# Editing a nanobody against a bacterial AraC-type domain protein

The target was a bacterial protein containing an AraC-type arabinose-binding/dimerisation domain: MIKAYKLYTDATGNSKVVKGYVPDRQHLPAHQLEFKETPSPAAYDWHPAPCLQYVLTLSGQLEFTTSAAQVFLLKPGDVLLAADLTGAGHKWRLLDDTPWRRAYIRLHSLEDAGFIEDQEQDPL

The starting binder was a nanobody: QVQLQESGGGLVQAGGSLRLSCAASGGTSSLFYMAWFRQAPGKAREFAAGIFWRSGNTDYEDSVKGRFTISRDNAKNTMYLQMNSLKPEDTAVYYCAALILDDWSIIDLRGDYKYWGKGTQVTVSS

The predicted pose of the binder on its target:
């Protein structure tokens, strides 16, 4: 199992994040792959995810804040399922001098993601 | 277990300045966010300023923006609050608070902070 985060929109229109897993050795149907690089310094203000996608961080360390005031870090090797498609969304800031290099993998539907929510969430 | 100790409070005339310190000890390797809260007599404890420990990025409550400056010294595990142009309405007990963030974890900036100092009194007279 590979550790991951999922951003989602709750019933009130706020982005929240949960911890979970992506299964090892499982084929997941996907639509599109895009590689992207953003040089330091960089930040991006409140926005929802533009589409349903996995974000695989290859370099850089990012601070993500959700509209529900949750904070988590993305580091090289981290997996994010971006599924907060509506509402106020999230914002991010690049924390170091290394560019944020990542792969986006667009999914057809949330059922295709294979994400398994962690049963023991951090209460803080 | 993080332990927090405030210092630098006191009595000052309106328009004056004070500098508060908050020293953190124990379990400090996972410090992620530190904040100053204040509680005026008869009121709820309120956020005043916060700082992300790694990035140094800062947040301010609107009534203190431009007058208060939060900073930190990572080597000393100490946060500071420089308070300028003090007003009588800044009179409060000022509390230091901290959030830790471990790997593969999520924190809530609006949630209950687990680590608090005992507070330091700031009194601003006319």
């Amino acid at each position: 199992m590979i550790k991951a985060y999922k951003l989602y929109t709750d019933a009130t229109g706020n982005s929240k994040v949960v911890k979970g897993y992506v299964p090892d050795r499982q084929h997941l149907p996907a639509h599109q792959l895009e590689f992207k690089e953003t040089p330091s310094p960089a930040a991006y203000d409140w926005h929802p995810a533009p589409c349903l996608q996995y974000v695989l961080t290859l370099s850089g360390q990012l601070e993500f804040t959700t509209s529900a005031a949750q904070v988590f870090l993305l580091k090289p090797g981290d997996v994010l399922l971006a599924a907060d498609l509506t509402g106020a969304g999230h914002k991010w800031r690049l924390l170091d001098d290394t560019p944020w290099r990542r792969a986006y993998i667009r999914l057809h539907s949330l059922e295709d993601a294979g994400f398994i929510e962690d049963q023991e969430q951090d209460p803080l | 277990q993080v332990q927090l100790q405030e210092s630098g409070g006191g009595l000052v005339q309106a328009g004056g300045s004070l500098r508060l310190s908050c020293a953190a000890s124990g379990g400090t390797s996972s410090l992620f966010y530190m904040a100053w809260f204040r509680q005026a007599p008869g009121k709820a404890r309120e956020f005043a300023a916060g700082i992300f420990w790694r990035s140094g990025n800062t947040d301010y409550e609107d009534s203190v923006k431009g007058r208060f400056t939060i900073s930190r010294d990572n080597a000393k595990n100490t946060m500071y609050l420089q308070m300028n142009s003090l007003k009588p309405e800044d009179t409060a007990v000022y509390y230091c608070a901290a959030l830790i963030l471990d790997d593969w974890s999520i924190i809530d900036l609006r949630g209950d902070y687990k680590y608090w100092g005992k507070g330091t009194q700031v009194t601003v007279s006319s």

The site lay mostly on target strands, around Lys3–Tyr5, Val17–Tyr21, Glu63 and Ala69–Leu73. The nanobody reached it chiefly through CDR3, with help from CDR1 and CDR2. Numbering is sequential along each chain, not by an antibody scheme. All structures and effects on binding were computed rather than measured. Each variant was made from the incumbent, the best design at that point, and compared with it.

## 1. Phe32Asp

Phe32Asp was predicted to preserve affinity. The CDR1 phenylalanine had rested on target Glu63, Val71 and Leu73, whereas aspartate found no lasting partner. That packing apparently contributed little on balance. The incumbent stayed.

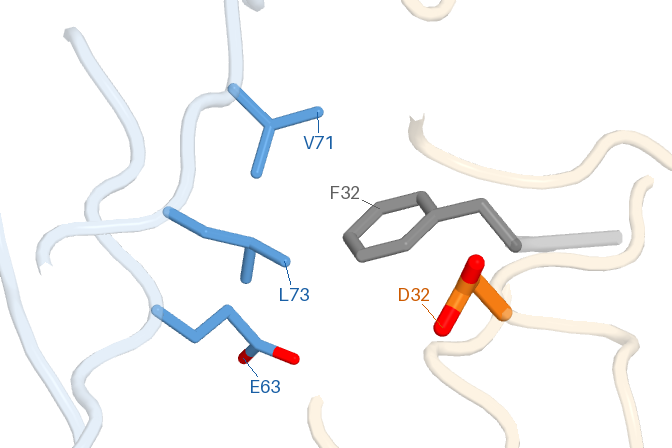
Phe32Asp beside target Glu63, Val71 and Leu73, with the old side chain gray, the new one orange and target residues blue. Here and below, any dashes link polar atoms that lie close in one sampled model; the text follows the consensus of the predictions, so the two can differ.

## 2. Trp104Gln/Ser105Lys/Ile106Trp

This CDR3 variant seemed strongly unfavorable to predicted binding, and was dropped. Trp104 had lain against target Lys3, Tyr5, Lys19–Tyr21 and Asp118, and Ile106 against Tyr5, Val17–Lys19 and Gln70. Afterwards the nanobody could not be placed reliably. Tryptophan may have overfilled the isoleucine's niche, but no edit could be blamed individually.

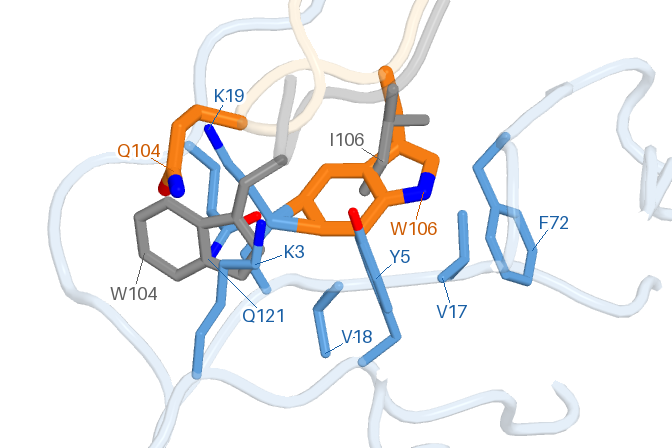
Ile106Trp and Trp104Gln near target Lys3, Tyr5, Val17, Val18 and Lys19.

## 3. Arg110Thr

No effect on affinity was expected from Arg110Thr. The CDR3 arginine had leaned on target Ala69, which threonine only grazed. With no salt bridge to lose, its charge appeared dispensable. Arginine was retained.

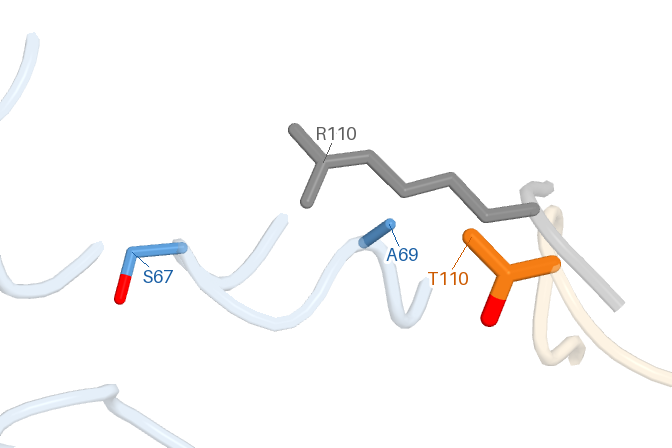
Arg110Thr near target Ser67 and Ala69.

## 4. Trp104Tyr

Following Trp104Tyr, the modelled complex was about equally stable. Tyrosine still covered target Lys3, Tyr5 and Lys19 and kept the backbone hydrogen bond to Lys19. It lost tryptophan's bond to the target's Ala4 backbone but bonded to Asp118 and the Gly20 backbone, perhaps offsetting its smaller footprint. The incumbent was unchanged.

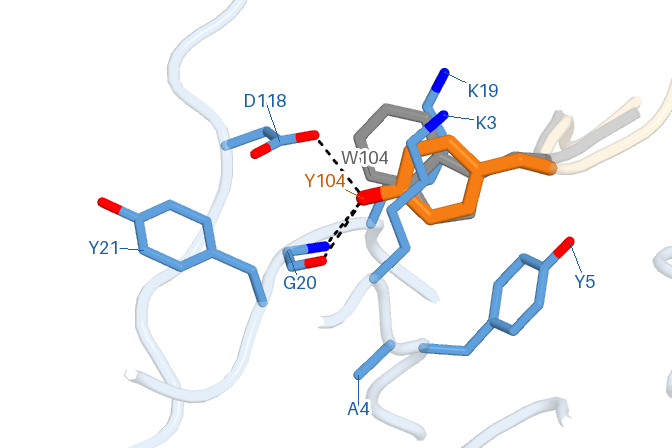
Trp104Tyr among target Lys3, Ala4, Tyr5, Lys19, Gly20, Tyr21 and Asp118.

## 5. Leu109Ile

With Leu109Ile in the sequence, predicted affinity was higher. This CDR3 residue kept its main-chain hydrogen bond to target Ala69, while its packing moved from Val71 to Ala69. Beta-branched residues favor extended backbones, so isoleucine may have steadied the pairing with the target strand. This variant became the incumbent.

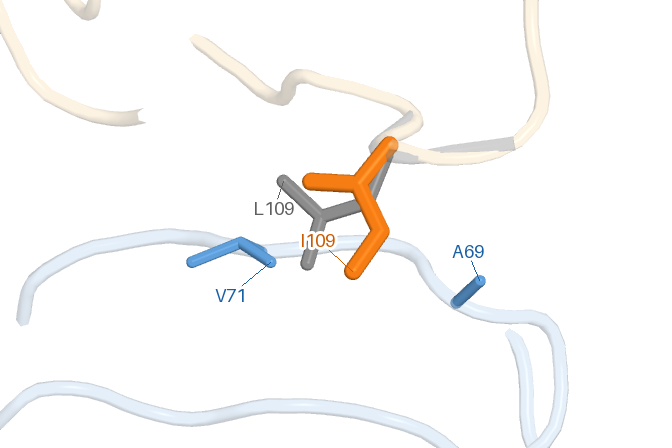
Leu109Ile against target Ala69 and Val71.

## 6. Ser105Tyr

Ser105Tyr was predicted to reduce affinity. The CDR3 serine had only brushed target Tyr5, Lys19, Val71 and Phe72. Tyrosine made a backbone hydrogen bond to target Tyr5 and met Asp122, while binder Asp112 reached target Leu124. These gains did not explain the decline, though the ring may have been awkward to accommodate. Serine stayed.

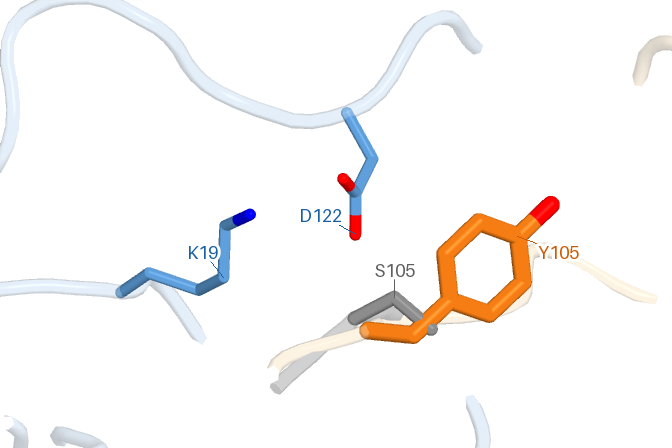
Ser105Tyr near target Lys19 and Asp122.

## 7. Leu101Arg/Ile107Gln/Arg110Ile

These CDR3 edits appeared highly unfavorable to computed binding, and were discarded. No dependable binding mode emerged. Leu101 had covered target Phe72 and Leu73, Ile107 had paired with Val71, and Arg110 had touched Ala69. Putting polar groups on that hydrophobic strip was a plausible cause, though the edits were not separated.

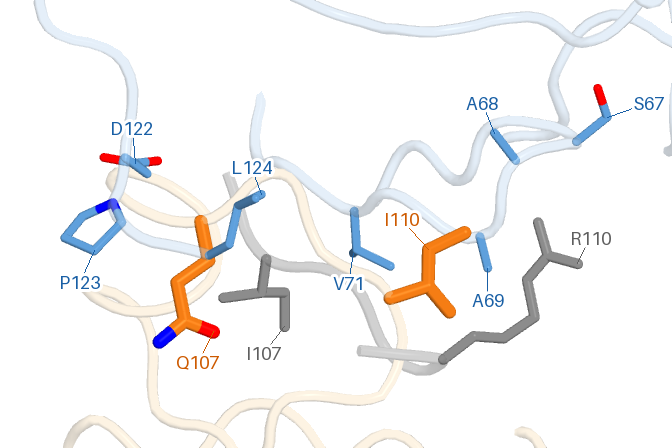
Arg110Ile and Ile107Gln, laid onto the earlier design's pose, near target Ala69, Val71 and Leu124.

## 8. Asn57Ser/Asp108Pro/Arg110Ser

The predicted effect of this combination was severely detrimental, and it was set aside. In CDR2, Ser57 lost asparagine's hydrogen bond to target Arg93, and neighboring binder residues let go of Glu63, Val71 and Leu95. In CDR3, Pro108 met target Leu124, where aspartate had skimmed Ala68–Gln70, and Ser110 hardly reached Ala69. Proline may have distorted the segment between two backbone-paired residues, but the CDR2 losses could also have mattered.

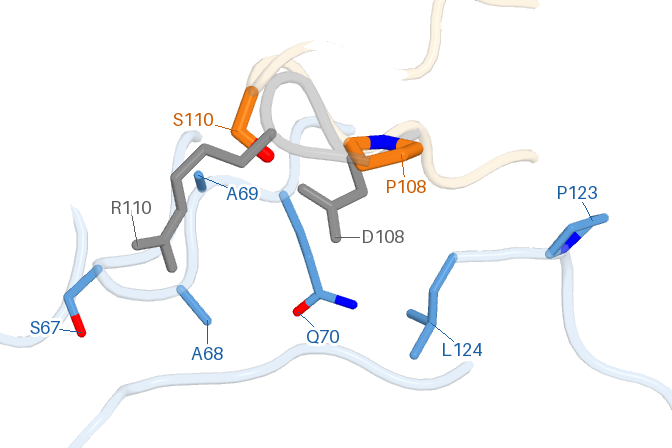
Asp108Pro and Arg110Ser near target Ala68, Ala69, Gln70 and Leu124.

## 9. Asp103Ile/Ile107His/Ile109Val

After these CDR3 edits, the complex was predicted to be about as stable as before. Ile103 gave up the salt bridge to target Lys75, and His107 packed against Leu124 instead of Val71. Val109 covered target Ala69 and Val71, and binder Asp59 gained a salt bridge to target Lys91. Both main-chain bonds to the target strand survived, which may have mattered more than the exact side chains. The incumbent remained.

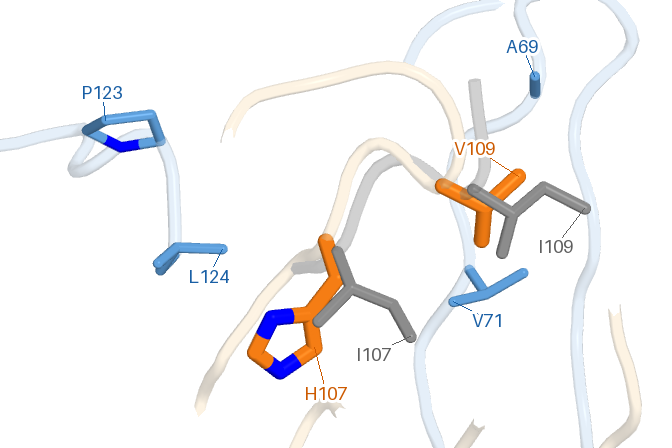
Ile107His and Ile109Val near target Ala69, Val71, Pro123 and Leu124.

## 10. Phe52Asp

Once Phe52Asp was in place, expected affinity was lower. The CDR2 ring had rested on target Glu63 and Val71. Aspartate removed that packing and brought a negative charge close to Glu63, probably causing repulsion. Hydrogen bonds from binder Asn57 and Trp104 also disappeared. Phenylalanine was kept.

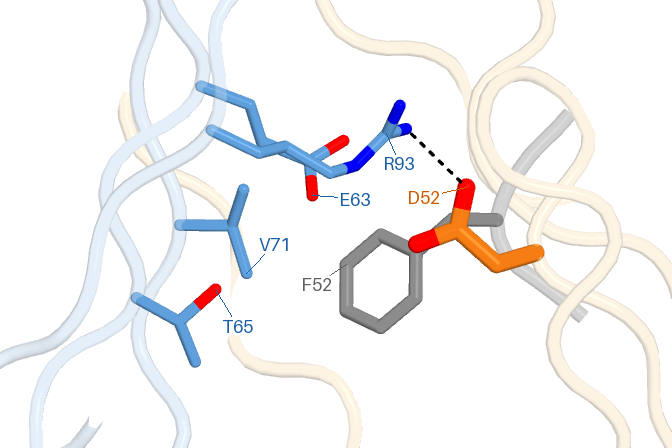
Phe52Asp near target Glu63, Thr65, Val71 and Arg93.

## 11. Arg54Val

Arg54Val was predicted to weaken binding. The CDR2 arginine had hydrogen-bonded to target Gln61 and lain against Leu95. Valine held neither contact, presumably lacking both the reach and the polar tip. Arginine stayed.

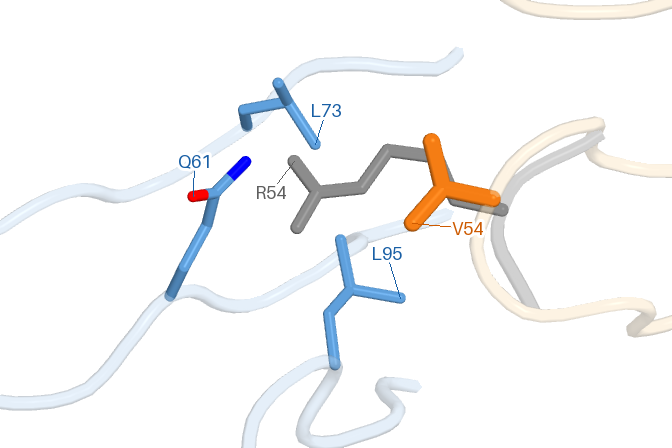
Arg54Val near target Gln61, Leu73 and Leu95.

## 12. Arg110Gly

Arg110Gly seemed unfavorable to modelled binding, and was not kept. Contact with target Ala69 vanished, as did the hydrogen bonds from binder Ser55 to target Glu63 and from binder Asn57 to target Arg93. Since threonine had been tolerated with little contact, glycine's flexibility was a likelier cause than the missing charge.

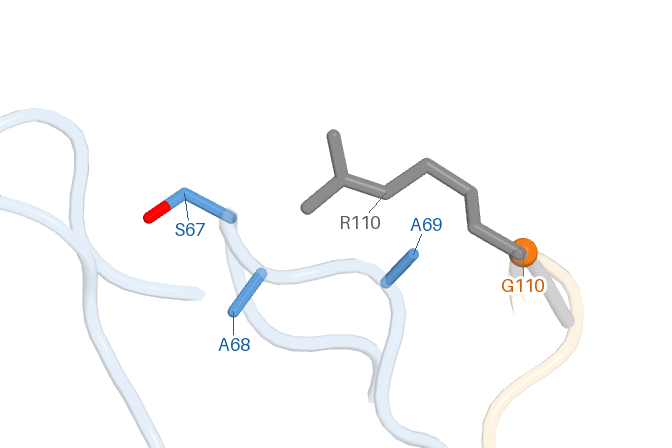
Arg110Gly near target Ser67, Ala68 and Ala69.

## 13. Ser55Asn/Leu101Thr/Trp104Phe

The computed effect of these edits on affinity was strongly detrimental. No credible placement remained, and the incumbent stood. Ser55 had bonded to target Glu63, Leu101 had covered Phe72 and Leu73, and Trp104 had occupied the Tyr5/Lys19 patch. Tyrosine's tolerance at 104 made the smaller ring a less obvious culprit than the polar residue at 101, but neither was isolated.

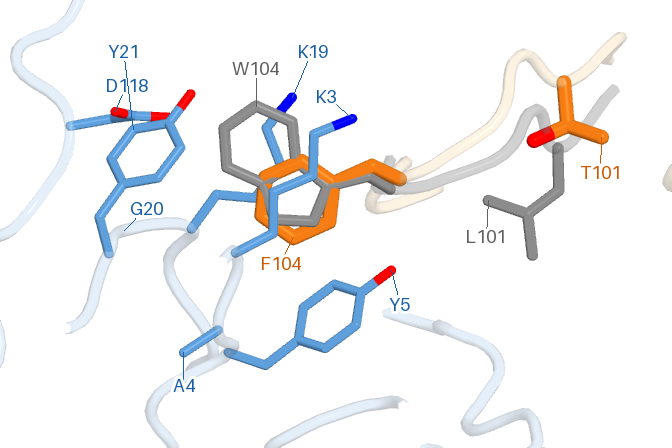
Trp104Phe and Leu101Thr, with target Lys3, Tyr5, Lys19, Tyr21 and Asp118.

## 14. Ser55Asp/Ser105Thr/Asp108Asn

Following these edits, the modelled complex was more stable, and this variant became the incumbent. Asp55 lost serine's bond to target Glu63 and lay loosely beside the oppositely charged Arg93. Thr105, like serine, made only glancing contacts, while the neutral Asn108 settled onto target Ala69. Binder Leu101, Asp103 and Trp104 gained packing on target Val71, Lys75 and Ala4 respectively, whereas binder Phe52 disengaged and Phe32 left Leu73. A better-seated CDR3 may have explained the gain, but no single edit could take the credit.

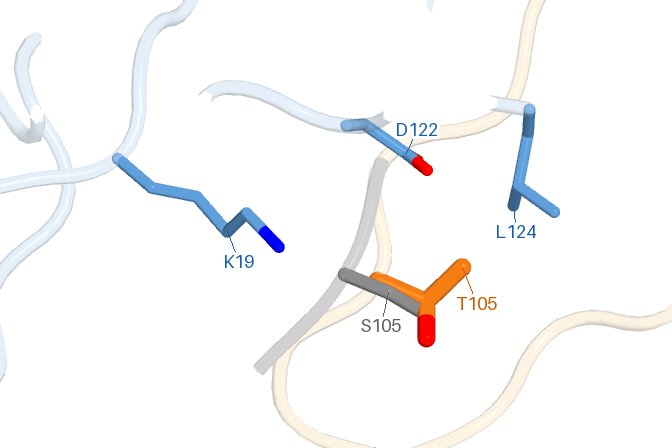
Ser105Thr near target Lys19, Asp122 and Leu124.

## 15. Phe32Ile/Asp103Thr/Arg110Gly

With these edits in the sequence, predicted affinity was far lower, and they were discarded. Ile32 kept target Val71 but lost Glu63, Thr103 touched Lys75 without a salt bridge, and Gly110 left Ala69. Binder Ile107 also stopped packing on target Val71. Glycine had been harmful alone, making it a suspect, though it need not have accounted for the whole drop.

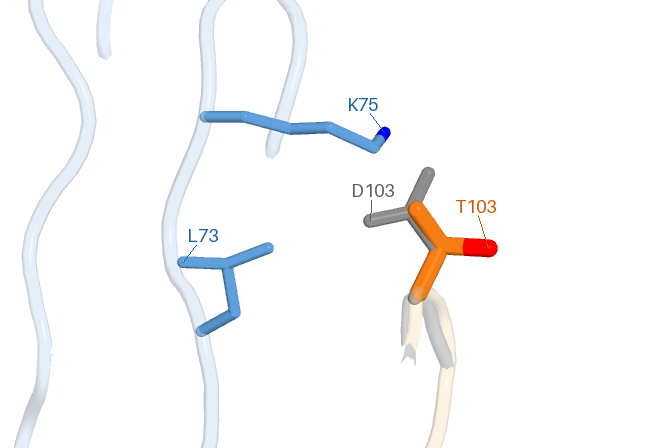
Asp103Thr near target Leu73 and Lys75.

## 16. Phe32Tyr/Asp103Pro/Trp104Gly

This variant was predicted to roughly preserve affinity. Tyr32 kept the contacts with target Glu63 and Val71. Pro103 lost the salt bridge but packed on target Leu73 and Lys75, and binder Asn108 gained Gln70. Gly104 shed all of tryptophan's packing yet kept the backbone hydrogen bonds to target Tyr5 and Lys19. In this setting the main chain apparently sufficed, perhaps helped by proline's rigidity. The incumbent stayed.

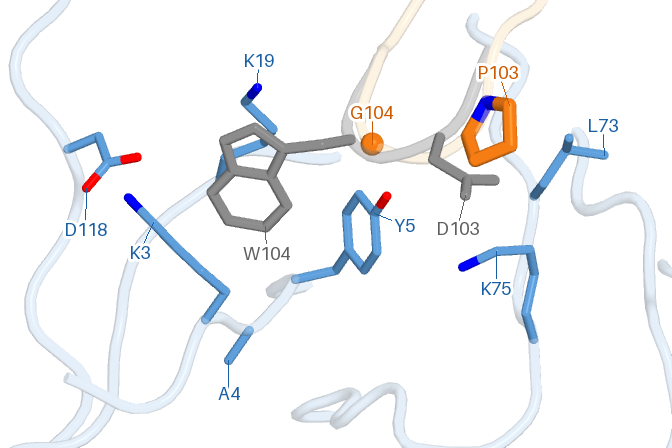
Trp104Gly and Asp103Pro near target Lys3, Tyr5, Lys19, Leu73 and Lys75.

## The final design

The best design carried Ser55Asp/Ser105Thr/Asp108Asn/Leu109Ile. It was predicted to bind better than the starting nanobody, with a confidently modelled interface.

Its sequence was: QVQLQESGGGLVQAGGSLRLSCAASGGTSSLFYMAWFRQAPGKAREFAAGIFWRDGNTDYEDSVKGRFTISRDNAKNTMYLQMNSLKPEDTAVYYCAALILDDWTIINIRGDYKYWGKGTQVTVSS

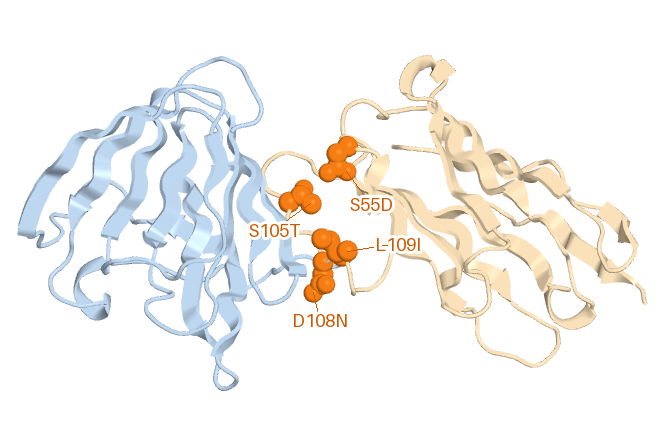
The final complex, with the target pale blue, the binder pale orange and side chains that differ from the start as orange spheres.

## What this target wants from a binder

The predictions favor a CDR3 anchored through its backbone: binder 107 and 109 paired with target Val71 and Ala69, and binder 104 bonded to Tyr5 and Lys19. Isoleucine was preferred to leucine at 109. At 104, tyrosine was tolerated, as was glycine alongside Tyr32 and Pro103.

Hydrophobic Leu101, over target Val71–Leu73, and Ile106, against Tyr5 and Val17–Lys19, look worth keeping, although they were changed only in combinations. The models favor a small residue at binder 105 and a long, polar arginine at 54. Asp55, Thr105 and Asn108 were favored as a set. Binder position 32 and the Asp103 salt bridge appeared more negotiable.

The predictions argue against an acid at binder 52 beside target Glu63, a bulky ring at 105 and glycine at 110. Less certainly, they also disfavor polar residues at 101, tryptophan at 106 and proline at 108.